Researcher: An exposed cysteine sits on a helix at this site on the replicative DNA helicase from Bacillaceae. The binder is a nanobody, numbered sequentially rather than by an antibody scheme.

Target: MTSKLFNQEAEQAVLGAILVEGSLIHECTLLPMHFSPGSHQLIFQAMRGVGGSRQEVDIVSVTTKLGDLLGQVGGLNYLCDLADTVPTTANFTFYEGSI

Starting nanobody: EVQLVESGGGLVQPGGSLRLSCAASDYPFNIALMGWYRQAPGKGREFVAAILSSGSTIYADSVKGRFTISRDNSKNTVYLQMNSLRAEDTAVYYCAAVKEDNFGKVYWGQGTQVTVSS

How do they meet?

Modeller: All the structures and outcomes here are computed, so real binding may differ. The nanobody's CDR2 lies against that cysteine, C80, and target L76, N77 and A83. CDR1 covers target I59, V60 and L76, while CDR3 reaches V60, T63, T64 and L70. In the framework, Y37 hydrogen-bonds to target D58. Every substitution is in the nanobody, and each variant is compared with the reference, the best design so far.

Researcher: What does V106T do in CDR3?

Modeller: It is disfavored by the calculation. Valine packs against target V60 and T64, whereas threonine only grazes them. The two are similar in shape, so swapping a methyl for a hydroxyl probably costs nonpolar contact.

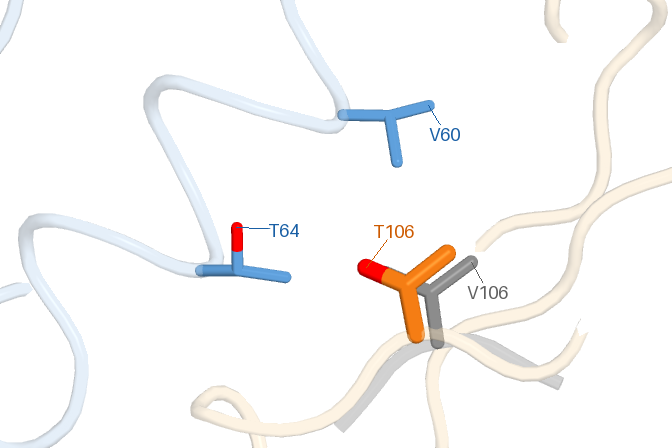
V106T beside target V60 and T64, with the old side chain gray, the new one orange and target residues blue. Each close-up shows one of several predicted models, with close polar atoms joined by dashes; a bond that most other predictions lack is treated as absent in the text.

Researcher: And V98I with F103I, both in CDR3?

Modeller: The calculation favors the pair, which becomes the reference. V98 hardly reaches target V60, but isoleucine, one carbon larger, packs against V60 and T63. I103 keeps the phenylalanine's contacts with target T63 and L70. Better filling at 98 is plausible, though neither substitution is isolated.

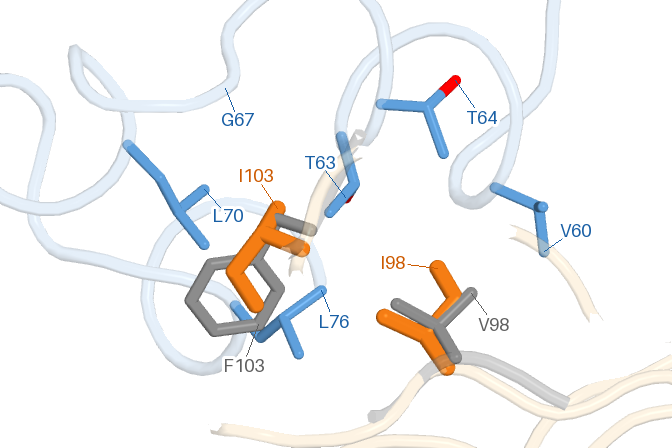
F103I and V98I with target V60, T63 and L70.

Researcher: What about L33Y in CDR1 with I58T in CDR2?

Modeller: That variant is strongly disfavored, and its placement on the target is unreliable. In the reference, L33 rests on target V60 and L76, and I58 on target V20, I59, C80 and A83. Both substitutions bring hydroxyls to largely nonpolar surfaces, and either could be responsible.

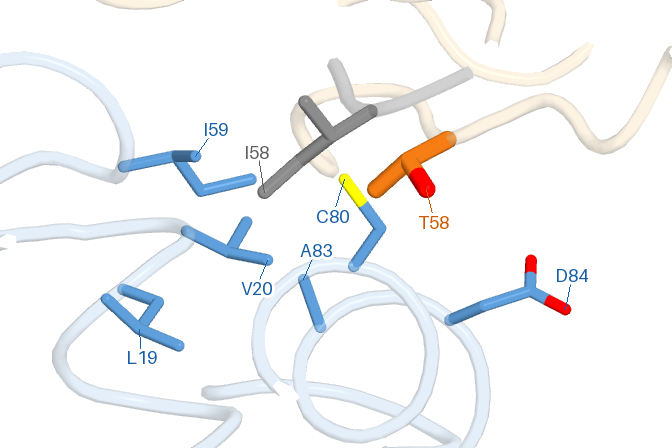
I58T with target V20, I59, C80 and A83.

Researcher: How do L52I and Y59V fare in CDR2?

Modeller: They are favored, and both carry forward. I52 meets target L76, N77 and C80 as leucine does, and nanobody position 59 only brushes target V20 either way. Nearby, nanobody I58 gains target L19 and loses C80. The loop may settle differently, but the contacts don't clearly explain the gain.

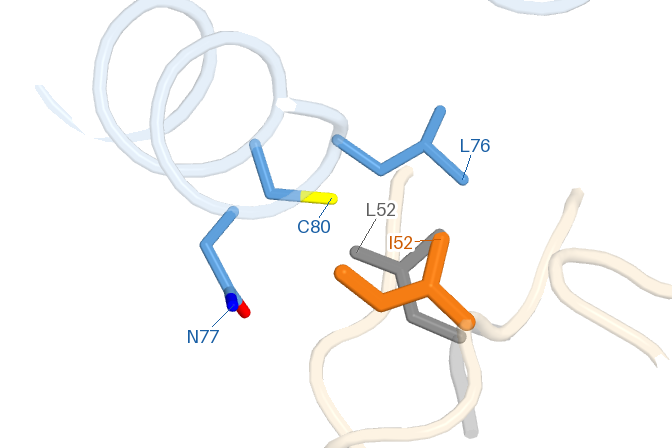
L52I against target L76, N77 and C80.

Researcher: What if that new valine changes again, with V59R?

Modeller: The calculation is indifferent, so valine stays. Both side chains scarcely touch target V20, which suggests this position lies at the margin, where a long, charged residue is tolerated.

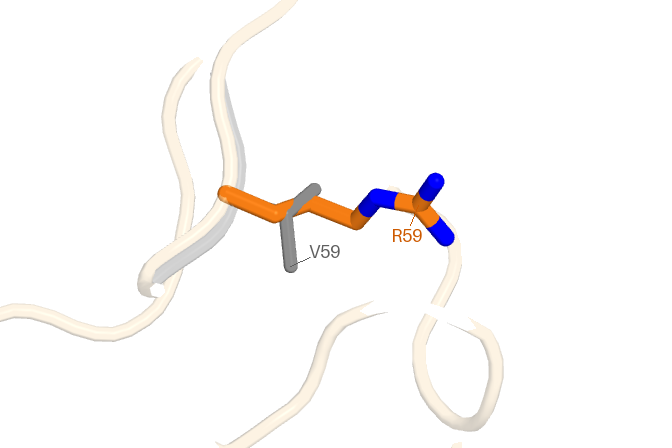
V59R, with no target residue near enough to be drawn.

Researcher: And T57R, in the same loop?

Modeller: It comes out about level, and the reference stands. Like threonine, arginine only skims target C80 and D84, forming no salt bridge with the aspartate.

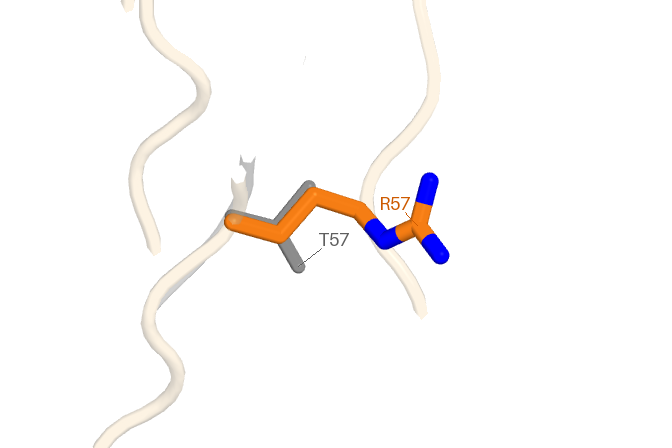
T57R, with no target residue within drawing range.

Researcher: What happens with S54K and I58D in CDR2?

Modeller: The calculation strongly disfavors them. Lysine loses the serine's hydrogen bond to target N77. Aspartate keeps target I59 and A83 but gives up L19 and V20. Burying a carboxylate among nonpolar groups is generally costly, though both losses may contribute.

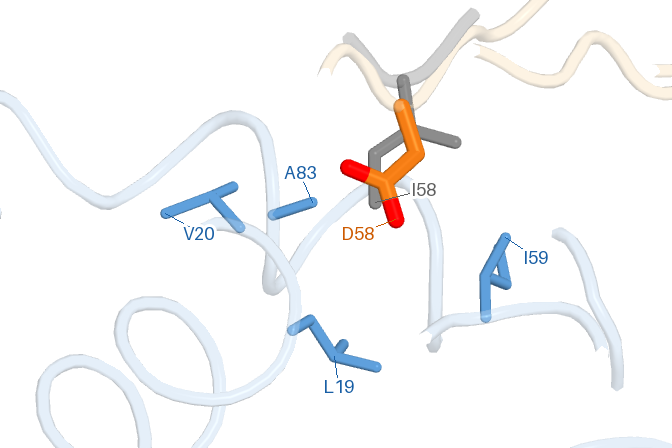
I58D with target L19, V20, I59 and A83.

Researcher: How about I58Y alone?

Modeller: It is heavily disfavored. Tyrosine retains target V20, I59 and A83 but loses L19. Nanobody D61 also loses its packing and backbone hydrogen bond with target V20, and L33 leaves target I59, although I98 and V106 pick up target T64. The ring seems to shift the nanobody on the site.

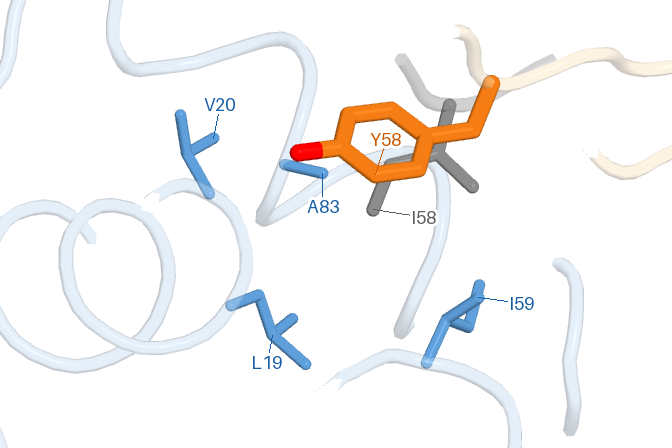
I58Y with target L19, V20, I59 and A83.

Researcher: What of G55R in CDR2 with I103Y in CDR3?

Modeller: This pair is disfavored. Position 55 has no lasting target contact either way. Tyrosine keeps target T63 and L70 but loses G67, which I103 touches in the reference. That loss could matter, as could replacing a flexible loop glycine.

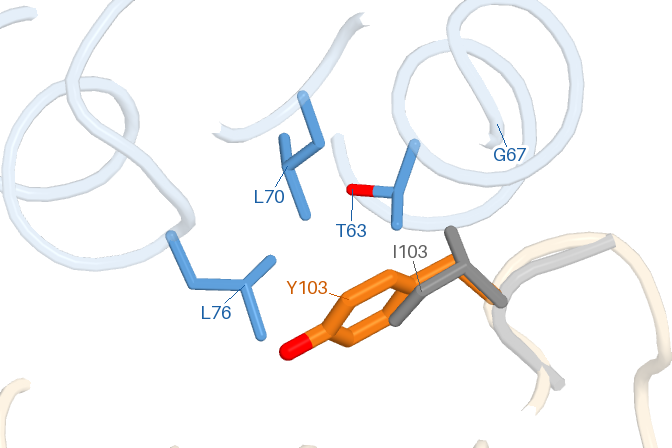
I103Y near target T63, G67 and L70.

Researcher: And G104Y in CDR3?

Modeller: Favored by the calculation, it becomes the reference. Glycine barely reaches target T64, whereas tyrosine lies against the target's G67 and D68 loop and hydrogen-bonds to the D68 backbone. Nanobody I58 also regains target C80. Having no side chain, G67 leaves its backbone exposed, which probably suits a flat ring.

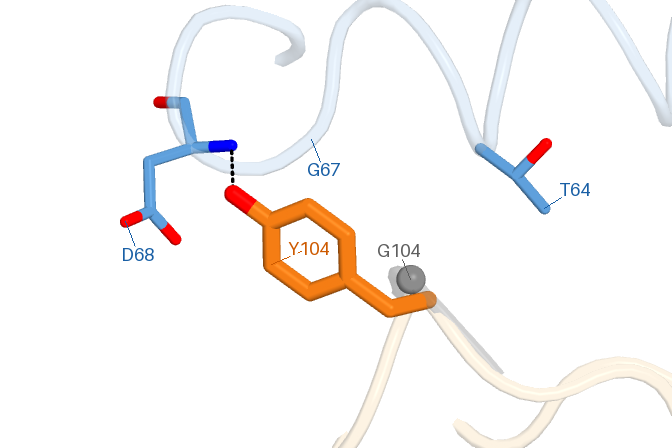
G104Y with target T64, G67 and D68.

Researcher: What does I58F do?

Modeller: The calculation disfavors it. Phenylalanine keeps target L19, I59, C80 and A83 but loses V20, and a new hydrogen bond from nanobody Y104 to target D68 doesn't compensate. Since this ring is nonpolar, shape appears to matter here as well as hydrophobicity.

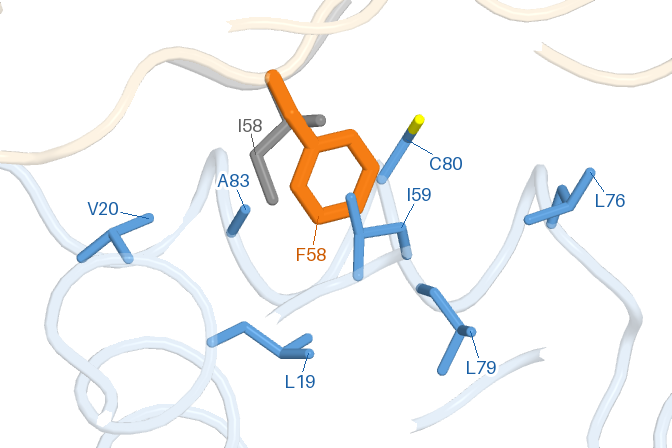
I58F among target L19, V20, I59, C80 and A83.

Researcher: And I58D by itself?

Modeller: It is strongly disfavored, with no dependable binding pose predicted. Isoleucine's packing against target L19, V20, I59, C80 and A83 apparently cannot be supplied by a short, charged side chain. This substitution could therefore account for the earlier result without S54K.

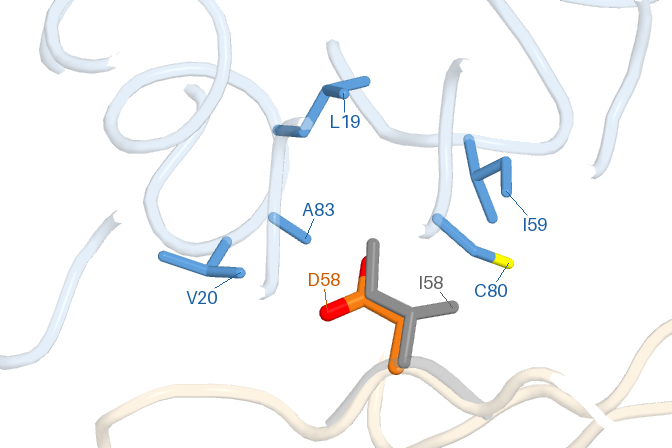
I58D laid onto the reference pose, with target L19, V20, I59, C80 and A83.

Researcher: What about I103W?

Modeller: It is neither favored nor disfavored, so isoleucine remains. Tryptophan keeps target G67 and L70 and trades T63 for L76. There seems to be room for a large ring, with the new contact offsetting the lost one.

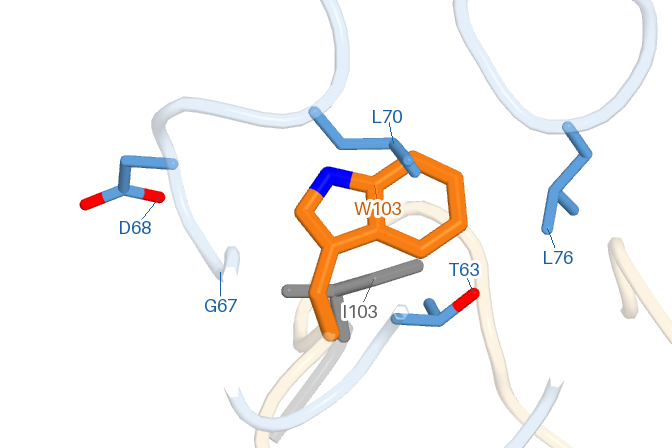
I103W with target T63, G67, L70 and L76.

Researcher: How do S56K in CDR2 and Y104K in CDR3 compare?

Modeller: Together they make little difference, and neither is kept. S56 touches target C80, and lysine adds N77 and a salt bridge to D81. K104 keeps target G67 but loses the packing and hydrogen bond at D68. A gain and a loss may be cancelling.

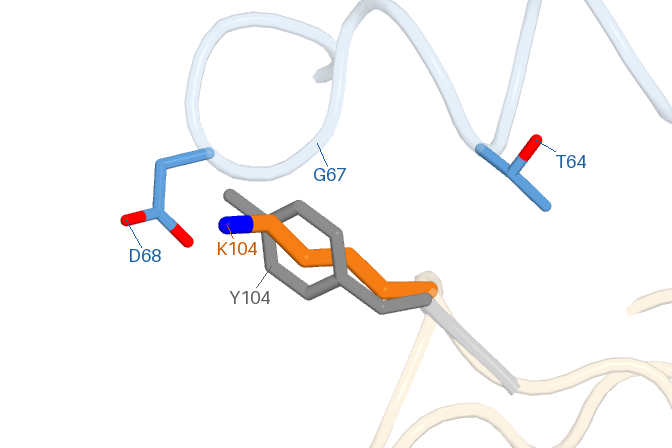
Y104K near target T64, G67 and D68.

Researcher: And S56R with V106I?

Modeller: The calculation shows no clear preference, leaving the reference unchanged. Arginine keeps target C80 and forms salt bridges with D81 and D84. I106 adds target T64 to V60, and nanobody Y104 gains a hydrogen bond to target D68. The extra contacts bring no net benefit, perhaps because water competes for exposed charges.

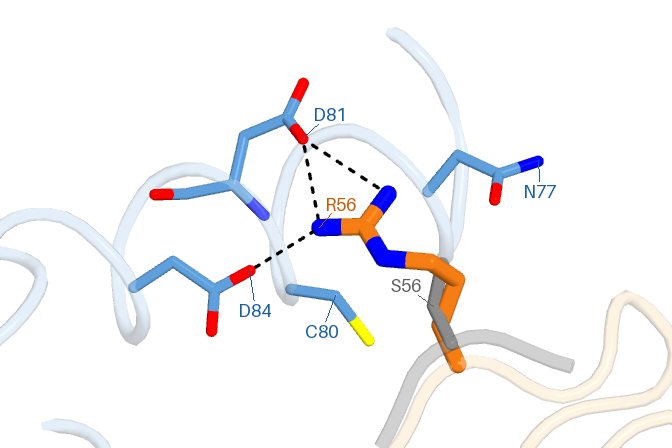
S56R with target N77, C80, D81 and D84.

Researcher: What if S56R comes with L33F?

Modeller: That combination is disfavored. Arginine again pairs with target D81 and D84, and also hydrogen-bonds to the N77 backbone. F33 keeps target I59 and V60 but loses L76, while nanobody I58 slips off target L19 and V20. As S56R is tolerated alongside V106I, the ring at 33 is the likelier cause, though unproven.

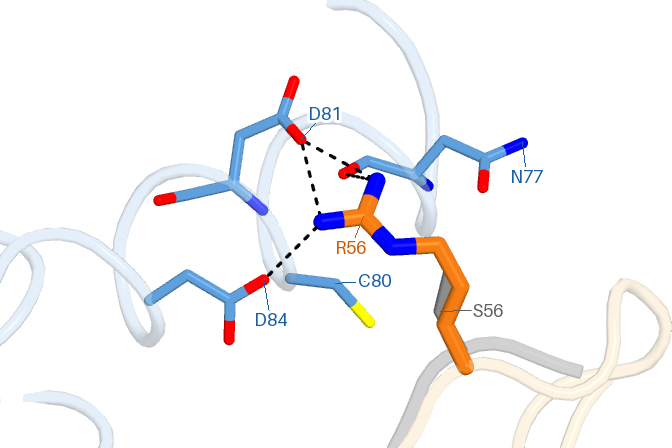
S56R beside target N77, C80, D81 and D84.

Researcher: What about I58W with Y104Q?

Modeller: They are disfavored by a wide margin. Tryptophan holds only target I59 and A83, and glutamine keeps G67 but loses D68. Nanobody D61 moves away from the like charge of target E21, but loses its hydrogen bonds to V20 and T89. This fits the other rings tried at 58, although Y104Q may contribute.

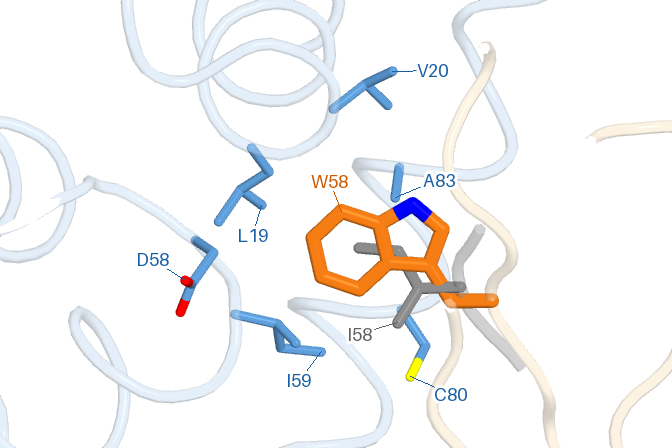
I58W with target L19, V20, I59, C80 and A83.

Researcher: And S56Y with V106G?

Modeller: The calculation strongly disfavors this variant. Tyrosine adds target N77 to C80, but glycine gives up the valine's contact with target V60, and nanobody I58 loses target L19 and V20. Uncovering V60 would be consistent with the V106T result, but the tyrosine cannot be ruled out.

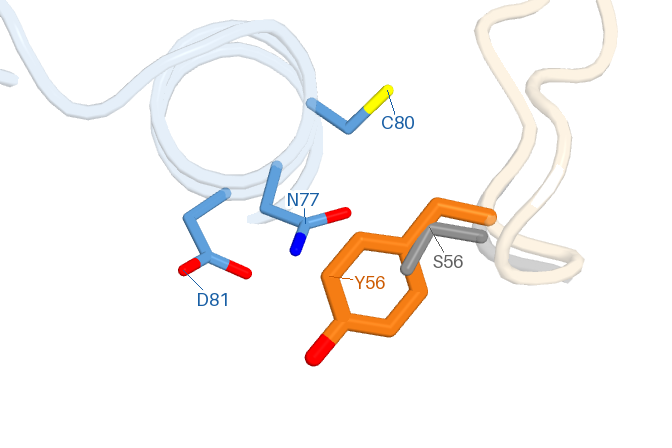
S56Y with target N77, C80 and D81.

Researcher: How do I52T and Y104R fare?

Modeller: They are sharply disfavored. Threonine only grazes target L76, N77 and C80, where isoleucine packs, and arginine keeps G67 without D68. Nanobody L33 also loses target I59, and I103 loses target T63. The smaller, polar residue at 52 may loosen the interface, but the two effects are not separated.

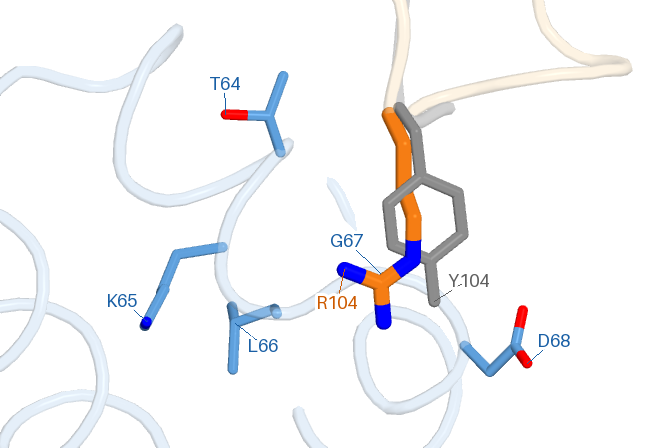
Y104R near target T64, G67 and D68.

Researcher: Which design is best overall?

Modeller: The one carrying L52I, Y59V, V98I, F103I and G104Y. The calculation strongly favors it over the start, and its interface is confidently predicted.

Sequence: EVQLVESGGGLVQPGGSLRLSCAASDYPFNIALMGWYRQAPGKGREFVAAIISSGSTIVADSVKGRFTISRDNSKNTVYLQMNSLRAEDTAVYYCAAIKEDNIYKVYWGQGTQVTVSS

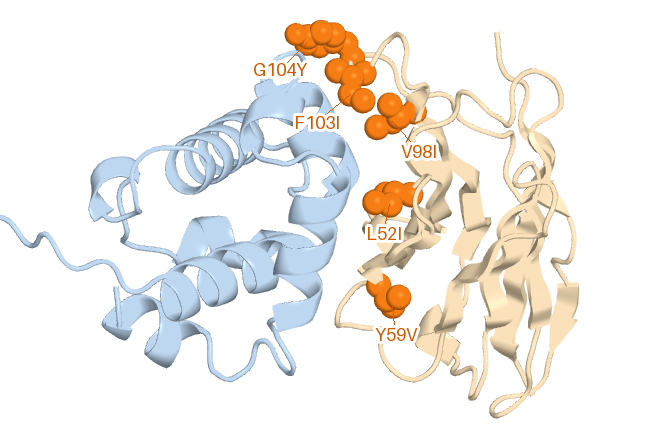
The final complex, with the target pale blue, the nanobody pale orange and side chains that differ from the start as orange spheres.

Researcher: So what does this target want from a binder?

Modeller: The predictions favor closely fitting aliphatic side chains over its nonpolar surface. The clearest case is nanobody I58, against target L19, V20, I59, C80 and A83. The preferred design also has L33, I98 and V106 around target V60, I52 against L76 and C80, and I103 against T63 and L70, where tryptophan is tolerated too. At 104, tyrosine is favored for reaching the target's G67 and D68 loop. Framework Y37, F47 and D61 make contacts as well, but are never varied.

The predictions argue against aspartate or aromatic rings at 58 and threonine at 106. Less certainly, since these come in pairs, they discourage rings at 33, threonine at 52 and glycine at 106. Positive charges at 56, 57 or 59 bring no clear predicted gain, even where salt bridges form.